# Side-chain swaps in an antibody Fv against a Capnocytophaga DinB-like protein

Target, a DinB-like domain-containing protein from Capnocytophaga: MDTLILKTQFEANFGLILKNLEGISAEESLIFPQNEANCVNWLLGHLIYSRNLVLKILGKNSVWNDEHFAFYGRYINAKDVTEKLIDFELLKSYFQQTYKPLMDGLEQFENQPKSNIVELSFLSLHEIYHCGQIGYARRLLGKEGMIK

Starting Fv, numbered sequentially along each chain: VH: DVQLQESGPSLVKPSQTLSLTCSVTGDSITRDSWSWIRKFPGNRLEYMGYVRLLYGPIYNPSLKSRISITRDTSKNQYYLDLNSVTTEDTATYYCANRMSEYWGQGTLVTVSA VL: DIVLTQSPATLSVTPGNSVSLSCRASQSVDIALHWYQQKSHESPRLLIKFANERVSGIPSRFSGSGSGTDFTLSINSVETEDFGMYFCQQVLGKIHTFGGGTKLEIK

Backbone model:
């Protein structure tokens, strides 16, 4: 039961995030909606960072070198790292690479400590929170909302 | 689909400025960053730099102060200016998007007295 | 600069045989490596992006593998149309760099 619920949540989040990214160009992903709000580029990188935390809990490797991409991590203001932000197509490639190991790890996720289940549930909610931020940023770029 | 085509002179004298145009069709140049790449005799490829929409261009340090990459969104074109050329700048010049997914046909530019 | 070293410089092969081309980076580029084919009088053609993602329209006999510093382009059952130059490119940094190339020629 817990495995099915978590798989459903992470799979739905993956699809919703991709849907909110549709039609956003590499140049548009670097536009900051307001001076202090994060751009789509950073938000996607941060989602990959969060999925790497999920992969770690599941006993899987990160899809990137964590030290190289620490500027997508917690407590980072994207405006302070704009010159470090990497190509948007590369980010989308990393994001897609999270899917299979994450789903495989959840399939094998039995008899885990309660703390892992709680943490994965929170990371699923954290993921949809940032998906919502991308959806809002999308509207500020003048694009139509993808989730109606 | 996206197509790129280089245009400009095939012969440039030393000390002059090499100026090339890339015409892009099939998409707006505002949706990507756009680069120039050259291939020297002997098959060595060099990424020269690219122009961005929101920020200044990024240039290969080996070409710093000699290179300028600019764009004109109304014409859907972008440009290379390489100053003070020498015979060592003889190469085939390609335009391409930043991630080198789409390439132009290439244009040979010879720098000769 | 991230230096890419391709080996061998020239690879002679009889059509029908399989080959592997090597690209080694001076520092990690994670998965940010592209492979190109360039035939005489043509522009480079992207074969593989991000280490292992075959581009649409590229024959399945082409495949890429590796991450970090060591990368391989594999061509299973080489066809006569495959002869030419092969380049790797790192796309992690702002200024991309290319390997020196491998010439694939008929044995």
């Amino acid at each position: 039961m817990d495995t099915l619920i978590l798989k459903t949540q992470f799979e739905a989040n993956f699809g919703l995030i991709l849907k909110n990214l549709e039609g956003i160009s590499a140049e548009e992903s670097l536009i900051f909606p307001q001076n202090e709000a994060n751009c789509v580029n950073w938000l996607l990188g941060h989602l990959i960072y969060s999925r790497n935390l999920v992969l770690k809990i599941l006993g899987k490797n990160s899809v990137w070198n964590d030290e190289h991409f620490a500027f997508y991590g917690r407590y980072i203001n994207a405006k302070d790292v704009t010159e470090k932000l990497i190509d948007f197509e590369l980010l989308k490639s990393y994001f897609q690479q999270t899917y299979k190991p994450l789903m495989d790890g959840l399939e094998q996720f039995e008899n885990q400590p309660k703390s892992n289940i709680v943490e994965l549930s929170f990371l699923s909610l954290h993921e949809i929170y940032h998906c919502g931020q991308i959806g809002y940023a999308r509207r500020l770029l003048g694009k139509e909302g993808m989730i109606k | 689909d996206v197509q790129l085509q280089e245009s400009g002179p095939s012969l440039v004298k030393p000390s002059q400025t090499l100026s090339l145009t890339c015409s892009v069709t099939g998409d707006s140049i505002t949706r990507d960053s756009w680069s120039w790449i050259r291939k020297f005799p002997g098959n060595r490829l060099e990424y020269m730099g690219y122009v961005r929409l929101l920020y200044g261009p990024i240039y290969n340090p080996s070409l710093k102060s000699r290179i300028s990459i600019t764009r004109d969104t109304s014409k859907n074109q972008y440009y290379l200016d390489l100053n003070s050329v020498t015979t060592e700048d003889t190469a085939t010049y390609y335009c391409a998007n930043r991630m080198s997914e789409y390439w132009g046909q290439g244009t040979l530019v010879t720098v000769s007295a | 600069d991230i230096v890419l070293t391709q080996s061998p410089a020239t690879l002679s092969v009889t059509p029908g045989n399989s080959v592997s081309l090597s690209c080694r980076a001076s520092q990690s580029v994670d998965i940010a490596l592209h492979w190109y084919q360039q035939k005489s009088h043509e522009s480079p053609r992207l074969l593989i992006k991000f280490a292992n993602e075959r581009v649409s329209g590229i024959p399945s006999r082409f495949s890429g593998s590796g991450s970090g510093t060591d990368f391989t382009l594999s061509i299973n059952s080489v066809e006569t149309e495959d002869f030419g130059m092969y380049f790797c490119q790192q796309v992690l940094g702002k200024i991309h760099t290319f390997g020196g190339g491998t010439k694939l020629e008929i044995k």

All structures and binding changes here were predicted by a computational model, and none were measured.

## 1. VH L54V and Y55R

In CDR-H2, VH L54 rested against target L30 and I31, and VH Y55 against L30. One would expect this variant to bind more tightly than the starting design, so both swaps were kept.

V54 only grazed the target, but R55 hydrogen-bonded to the T82 backbone and formed a salt bridge with E83. Those polar contacts may have outweighed the lost packing, though neither swap was tested alone.

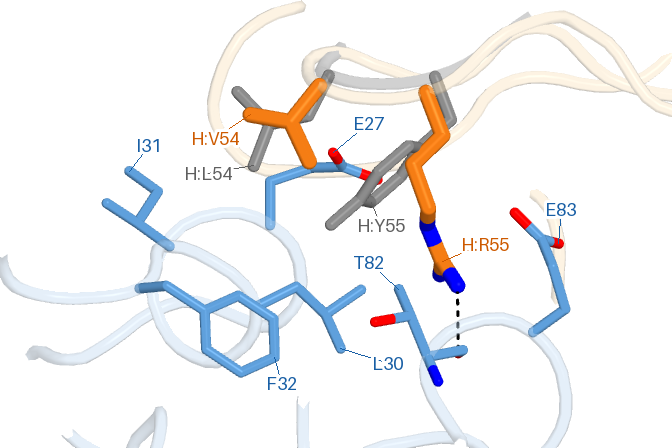
VH L54V and Y55R near target L30, I31, T82 and E83, with old side chains gray, new ones orange and target residues blue. In every panel, a dashed line is a polar contact in that particular model; the discussion ignores those that don't recur across predictions.

## 2. VH R52M and VL F50N

VH R52 formed a salt bridge with target E83, while VL F50, in CDR-L2, lay against target E89, L90 and S93. The variant was predicted to underperform the running best badly.

No reliable binding pose emerged. Losing the charge pair, the aromatic packing or both could have been responsible.

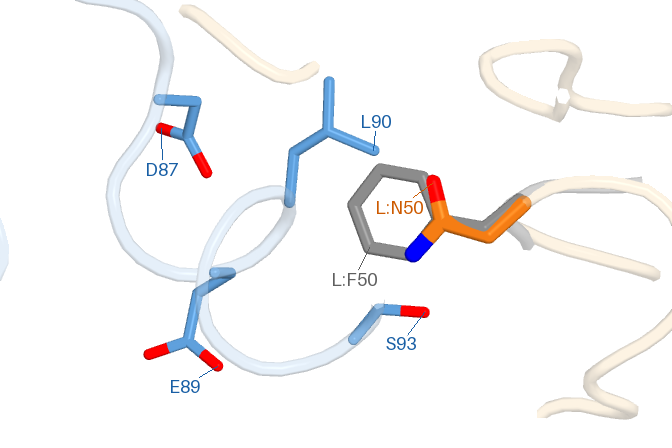
VL F50N beside target E89, L90 and S93.

## 3. VH L53K and VL D30Y

VH L53 touched target E27 and made a backbone hydrogen bond to it, and VL D30 hydrogen-bonded to target H68. In the model, the binder ended up binding far worse.

It could not be placed with confidence, so the cause remained unclear.

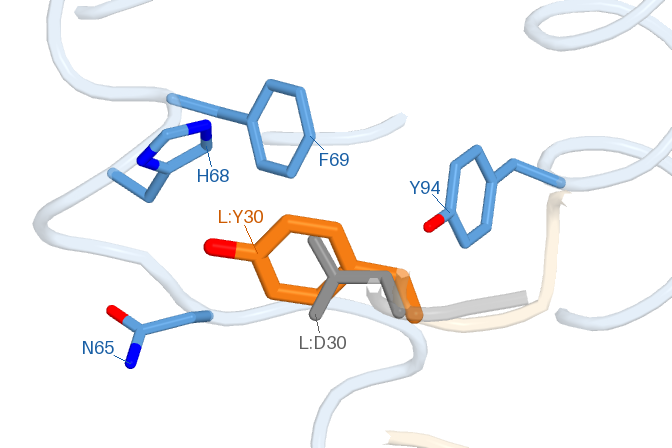
VL D30Y near target H68, F69 and Y94.

## 4. VH S33H

VH S33, in CDR-H1, hydrogen-bonded to target E27. With S33H, the predicted binding ranked far above the running best, and the swap was carried forward.

Histidine kept the hydrogen bond and also packed against E27. VH R31 and V54 gained backbone hydrogen bonds with E27, and VH M99 reached E89. The larger ring probably helped seat the neighbouring loops around that glutamate.

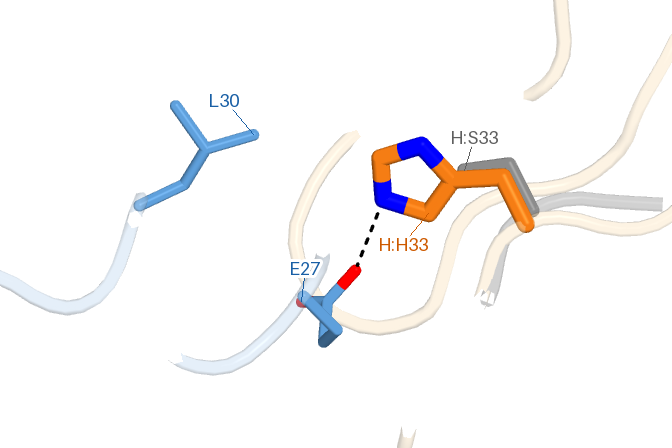
VH S33H beside target E27 and L30.

## 5. VH R31Q

VH R31 hydrogen-bonded with target G23, S25 and E27 and formed a salt bridge with E28, although it sat near the like-charged K143. The variant's affinity was estimated to be lower than that of the running best.

Glutamine merely brushed S25, A26 and E28. Arginine's reach and charge were apparently worth more than any repulsion from K143.

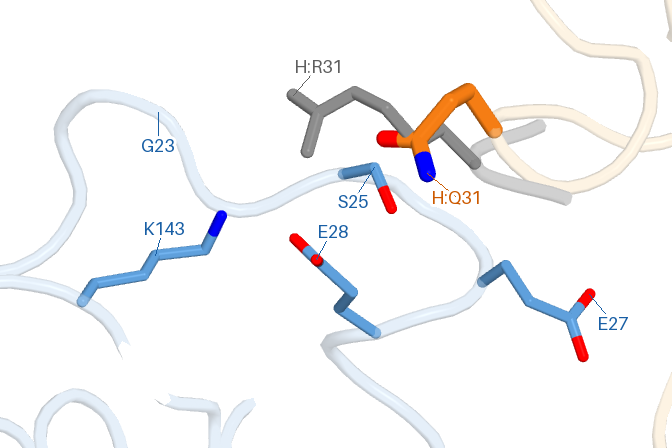
VH R31Q among target G23, S25, E27, E28 and K143.

## 6. VH H33T and R98H

VH H33 packed and hydrogen-bonded with target E27, and VH R98, in CDR-H3, formed a salt bridge with target D87. Against the target, this variant was predicted to perform much worse than the running best.

The model found no trustworthy pose. Both swaps shortened side chains facing acidic residues, and either may have cost the binder an anchor.

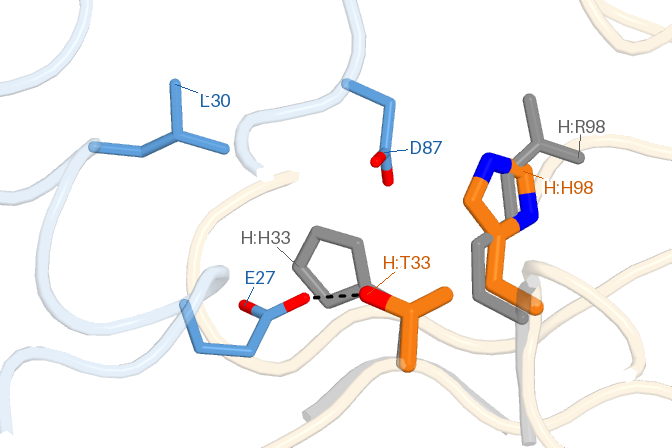
VH H33T and R98H near target E27, L30 and D87.

## 7. VL F50G

VL F50 covered target E89, L90 and S93. One would expect the glycine variant to bind far more weakly than the running best.

Again the pose was uncertain. This swap came alone, suggesting that the phenyl ring supplied important packing against the target helix.

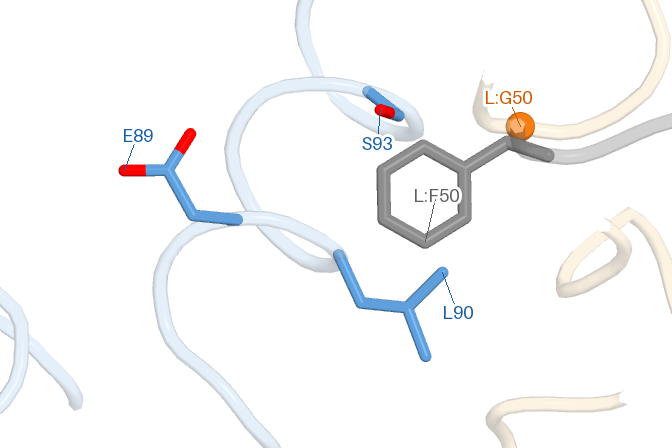
VL F50G facing target E89, L90 and S93.

## 8. VH R55Y and VL F50Y

VH R55 touched target T82 and paired with E83, while VL F50 sat on target E89, L90 and S93. Assessed together, the swaps left the binder well behind the running best in predicted binding.

Y50 kept its packing and added a hydrogen bond to the L90 backbone. Y55 turned to L30, and VL L92 reached F69. However, both VH 55 and VH R52 lost their salt bridges with E83, and VH R31 lost backbone hydrogen bonds with S25 and E27. The binder may have shifted, but neither tyrosine could be singled out.

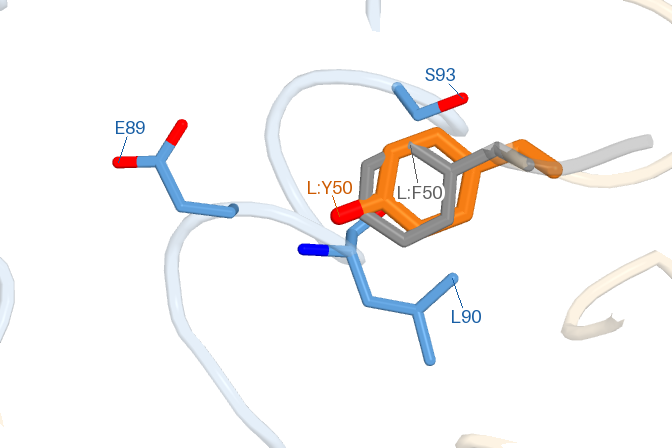
VL F50Y against target E89, L90 and S93.

## 9. VH R55Q and VL I31F

VH R55 contacted target T82 and E83, and VL I31, in CDR-L1, lay against target L90, Y94 and Q97. The binder ended up with better computed binding, and both swaps were kept.

Q55 gave up the salt bridge but hydrogen-bonded to the T82 backbone, while F31 packed against S93, Y94 and Q97. VL K94 gained a hydrogen bond to the L85 backbone, whereas VL A32 lost L90 and VL E53 lost S93. The ring may have suited the helix surface, and a positive charge at VH 55 seemed dispensable in this combination.

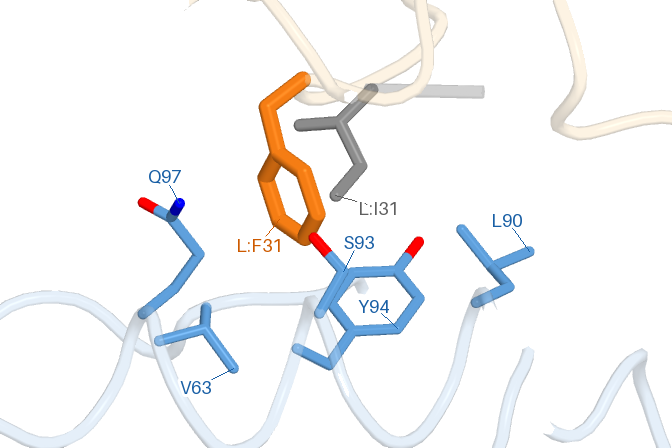
VL I31F beside target L90, S93, Y94 and Q97.

## 10. VH H33S and G56P

VH H33 hydrogen-bonded to target E27, and VH G56 had no steady contact. With these swaps, the binder likely ranked far below the running best.

Serine still bonded to E27 and proline skimmed E83, but VH Q55 lost its bond to T82. Proline may have constrained CDR-H2, and the missing histidine ring could also have mattered.

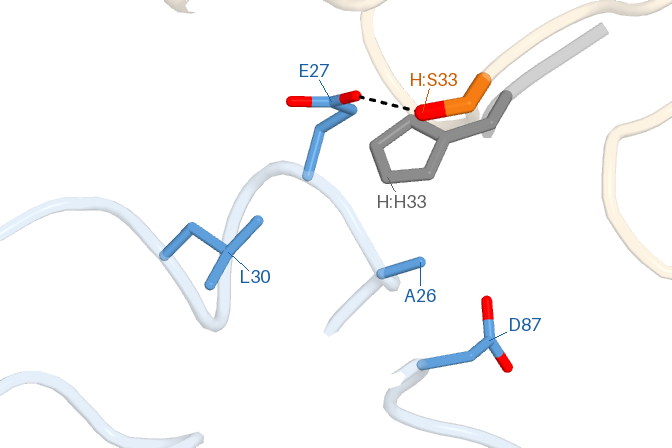
VH H33S near target A26, E27 and L30.

## 11. VH D32N and R98Q

VH D32 lightly touched target A26 and E27, while VH R98 packed and formed a salt bridge with target D87. The variant's affinity was estimated to be much lower than that of the running best.

Q98 still touched D87, but without the charge pair. N32 grazed E27, and VH R31 lost its backbone hydrogen bonds with S25, A26 and E27. Both the lost charge pair and a disturbed CDR-H1 were plausible causes.

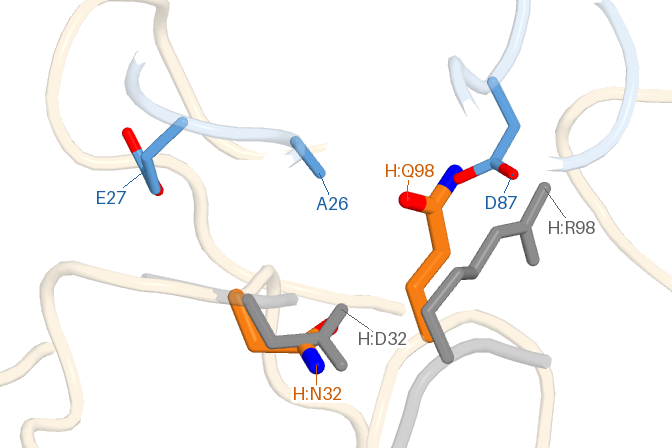
VH R98Q and D32N near target D87, A26 and E27.

## 12. VH R98K and VL F31Y

VH R98 paired with target D87, and VL F31 rested on target S93, Y94 and Q97. Against the target, the variant performed far worse than the running best in the prediction.

No dependable pose was found to explain this. Both swaps looked conservative, but lysine lacks arginine's broad hydrogen-bonding tip, and tyrosine's hydroxyl needs room.

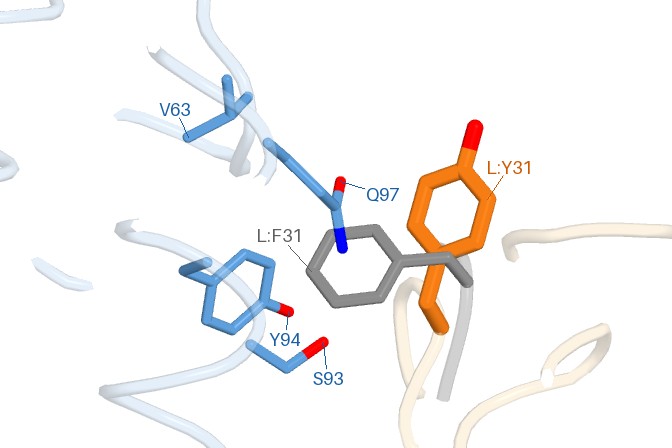
VL F31Y near target V63, S93, Y94 and Q97.

## 13. VH I58V and VL V55A

Neither VH I58 nor VL V55 made steady contact with the target. One would expect this variant to bind about as tightly as the running best, which stayed in place.

The smaller side chains also stayed clear of the target, which probably explained the result. VL K94 lost its bond to L85 at no evident cost.

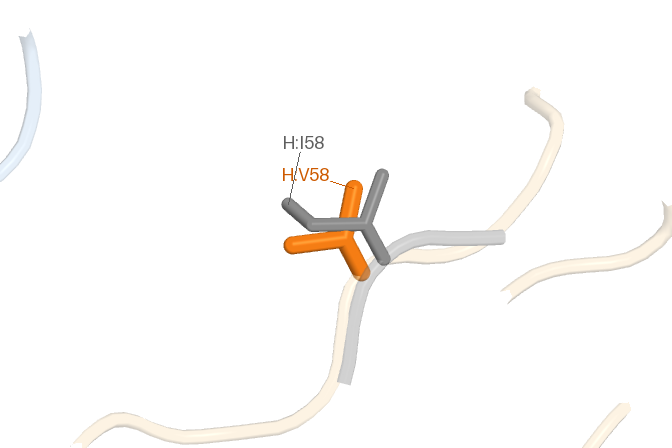
VH I58V, with no target residue close enough to draw.

## 14. VH H33S

VH H33, hydrogen-bonded to target E27, was this time swapped alone. The binder was predicted to underperform the running best.

Serine preserved the bond and VH Q55 gained packing on T82, so the contacts did not explain the drop. It did agree with variant 4, suggesting that histidine filled this site better. The steeper fall in variant 10 hinted at an added cost from G56P.

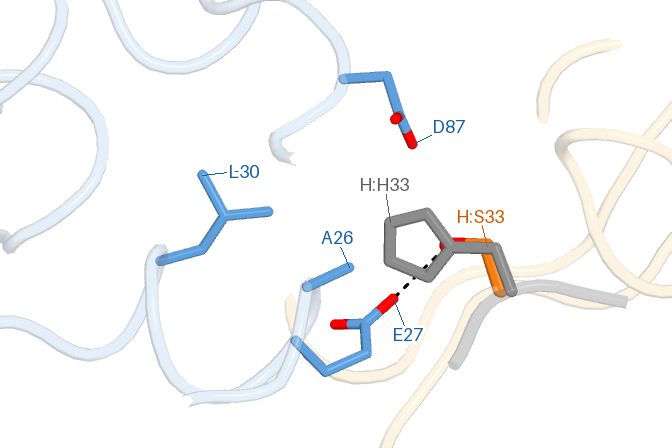
VH H33S beside target A26, E27 and L30.

## 15. VH R31K and R98S

VH R31 engaged target G23 and S25 through E28, and VH R98 formed its salt bridge with target D87. In the model, the binder ended up binding worse.

K31 held only S25, S98 hydrogen-bonded to D87, and VH V54 picked up L30. Both salt bridges were gone, a likely reason for the drop. The contacts did not show why it was milder than in the other variants that replaced R98.

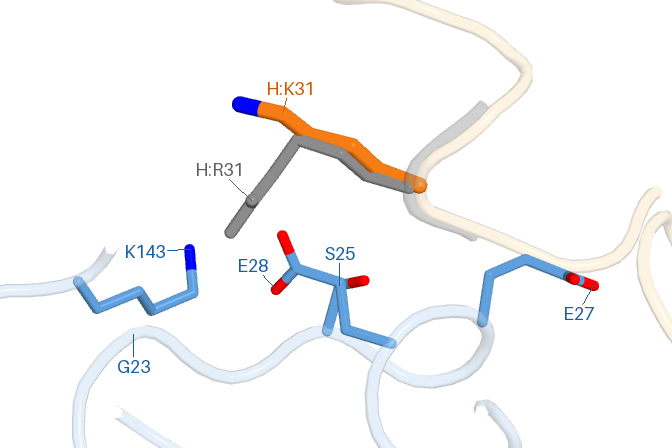
VH R31K near target G23, S25, E27, E28 and K143.

## The best design and what the target wants

Variant 9 was the best overall, carrying VH S33H, L54V and Y55Q with VL I31F. Its predicted binding was far better than the starting design's, with moderate confidence in the interface.

Final Fv: VH: DVQLQESGPSLVKPSQTLSLTCSVTGDSITRDHWSWIRKFPGNRLEYMGYVRLVQGPIYNPSLKSRISITRDTSKNQYYLDLNSVTTEDTATYYCANRMSEYWGQGTLVTVSA VL: DIVLTQSPATLSVTPGNSVSLSCRASQSVDFALHWYQQKSHESPRLLIKFANERVSGIPSRFSGSGSGTDFTLSINSVETEDFGMYFCQQVLGKIHTFGGGTKLEIK

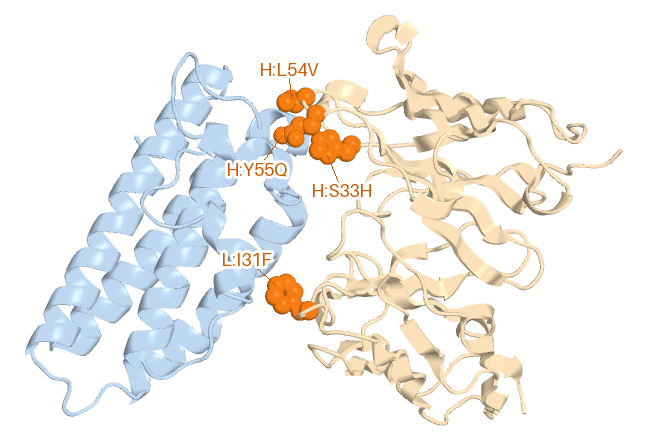
The final complex, with the target pale blue, the binder pale orange and side chains that differ from the start as orange spheres.

The predictions favor meeting the target's acidic residues with histidine at VH 33 for E27 and arginine at VH 31 for E28, both supported by single swaps. They also favor keeping VH R52 for E83 and VH R98 for D87, although these were only changed alongside other positions. At VH 55, a long polar side chain reaching the T82 backbone appeared in both improving combinations.

On the target helix spanning E89 to Q97, the predictions favor phenylalanine at VL 50 and, less certainly, at VL 31. They argue against stripping the VL 50 ring, shrinking VH H33 or assuming lysine can stand in for arginine. Tyrosine at either VL site and proline at VH 56 also warrant caution, though each was only tried as part of a pair.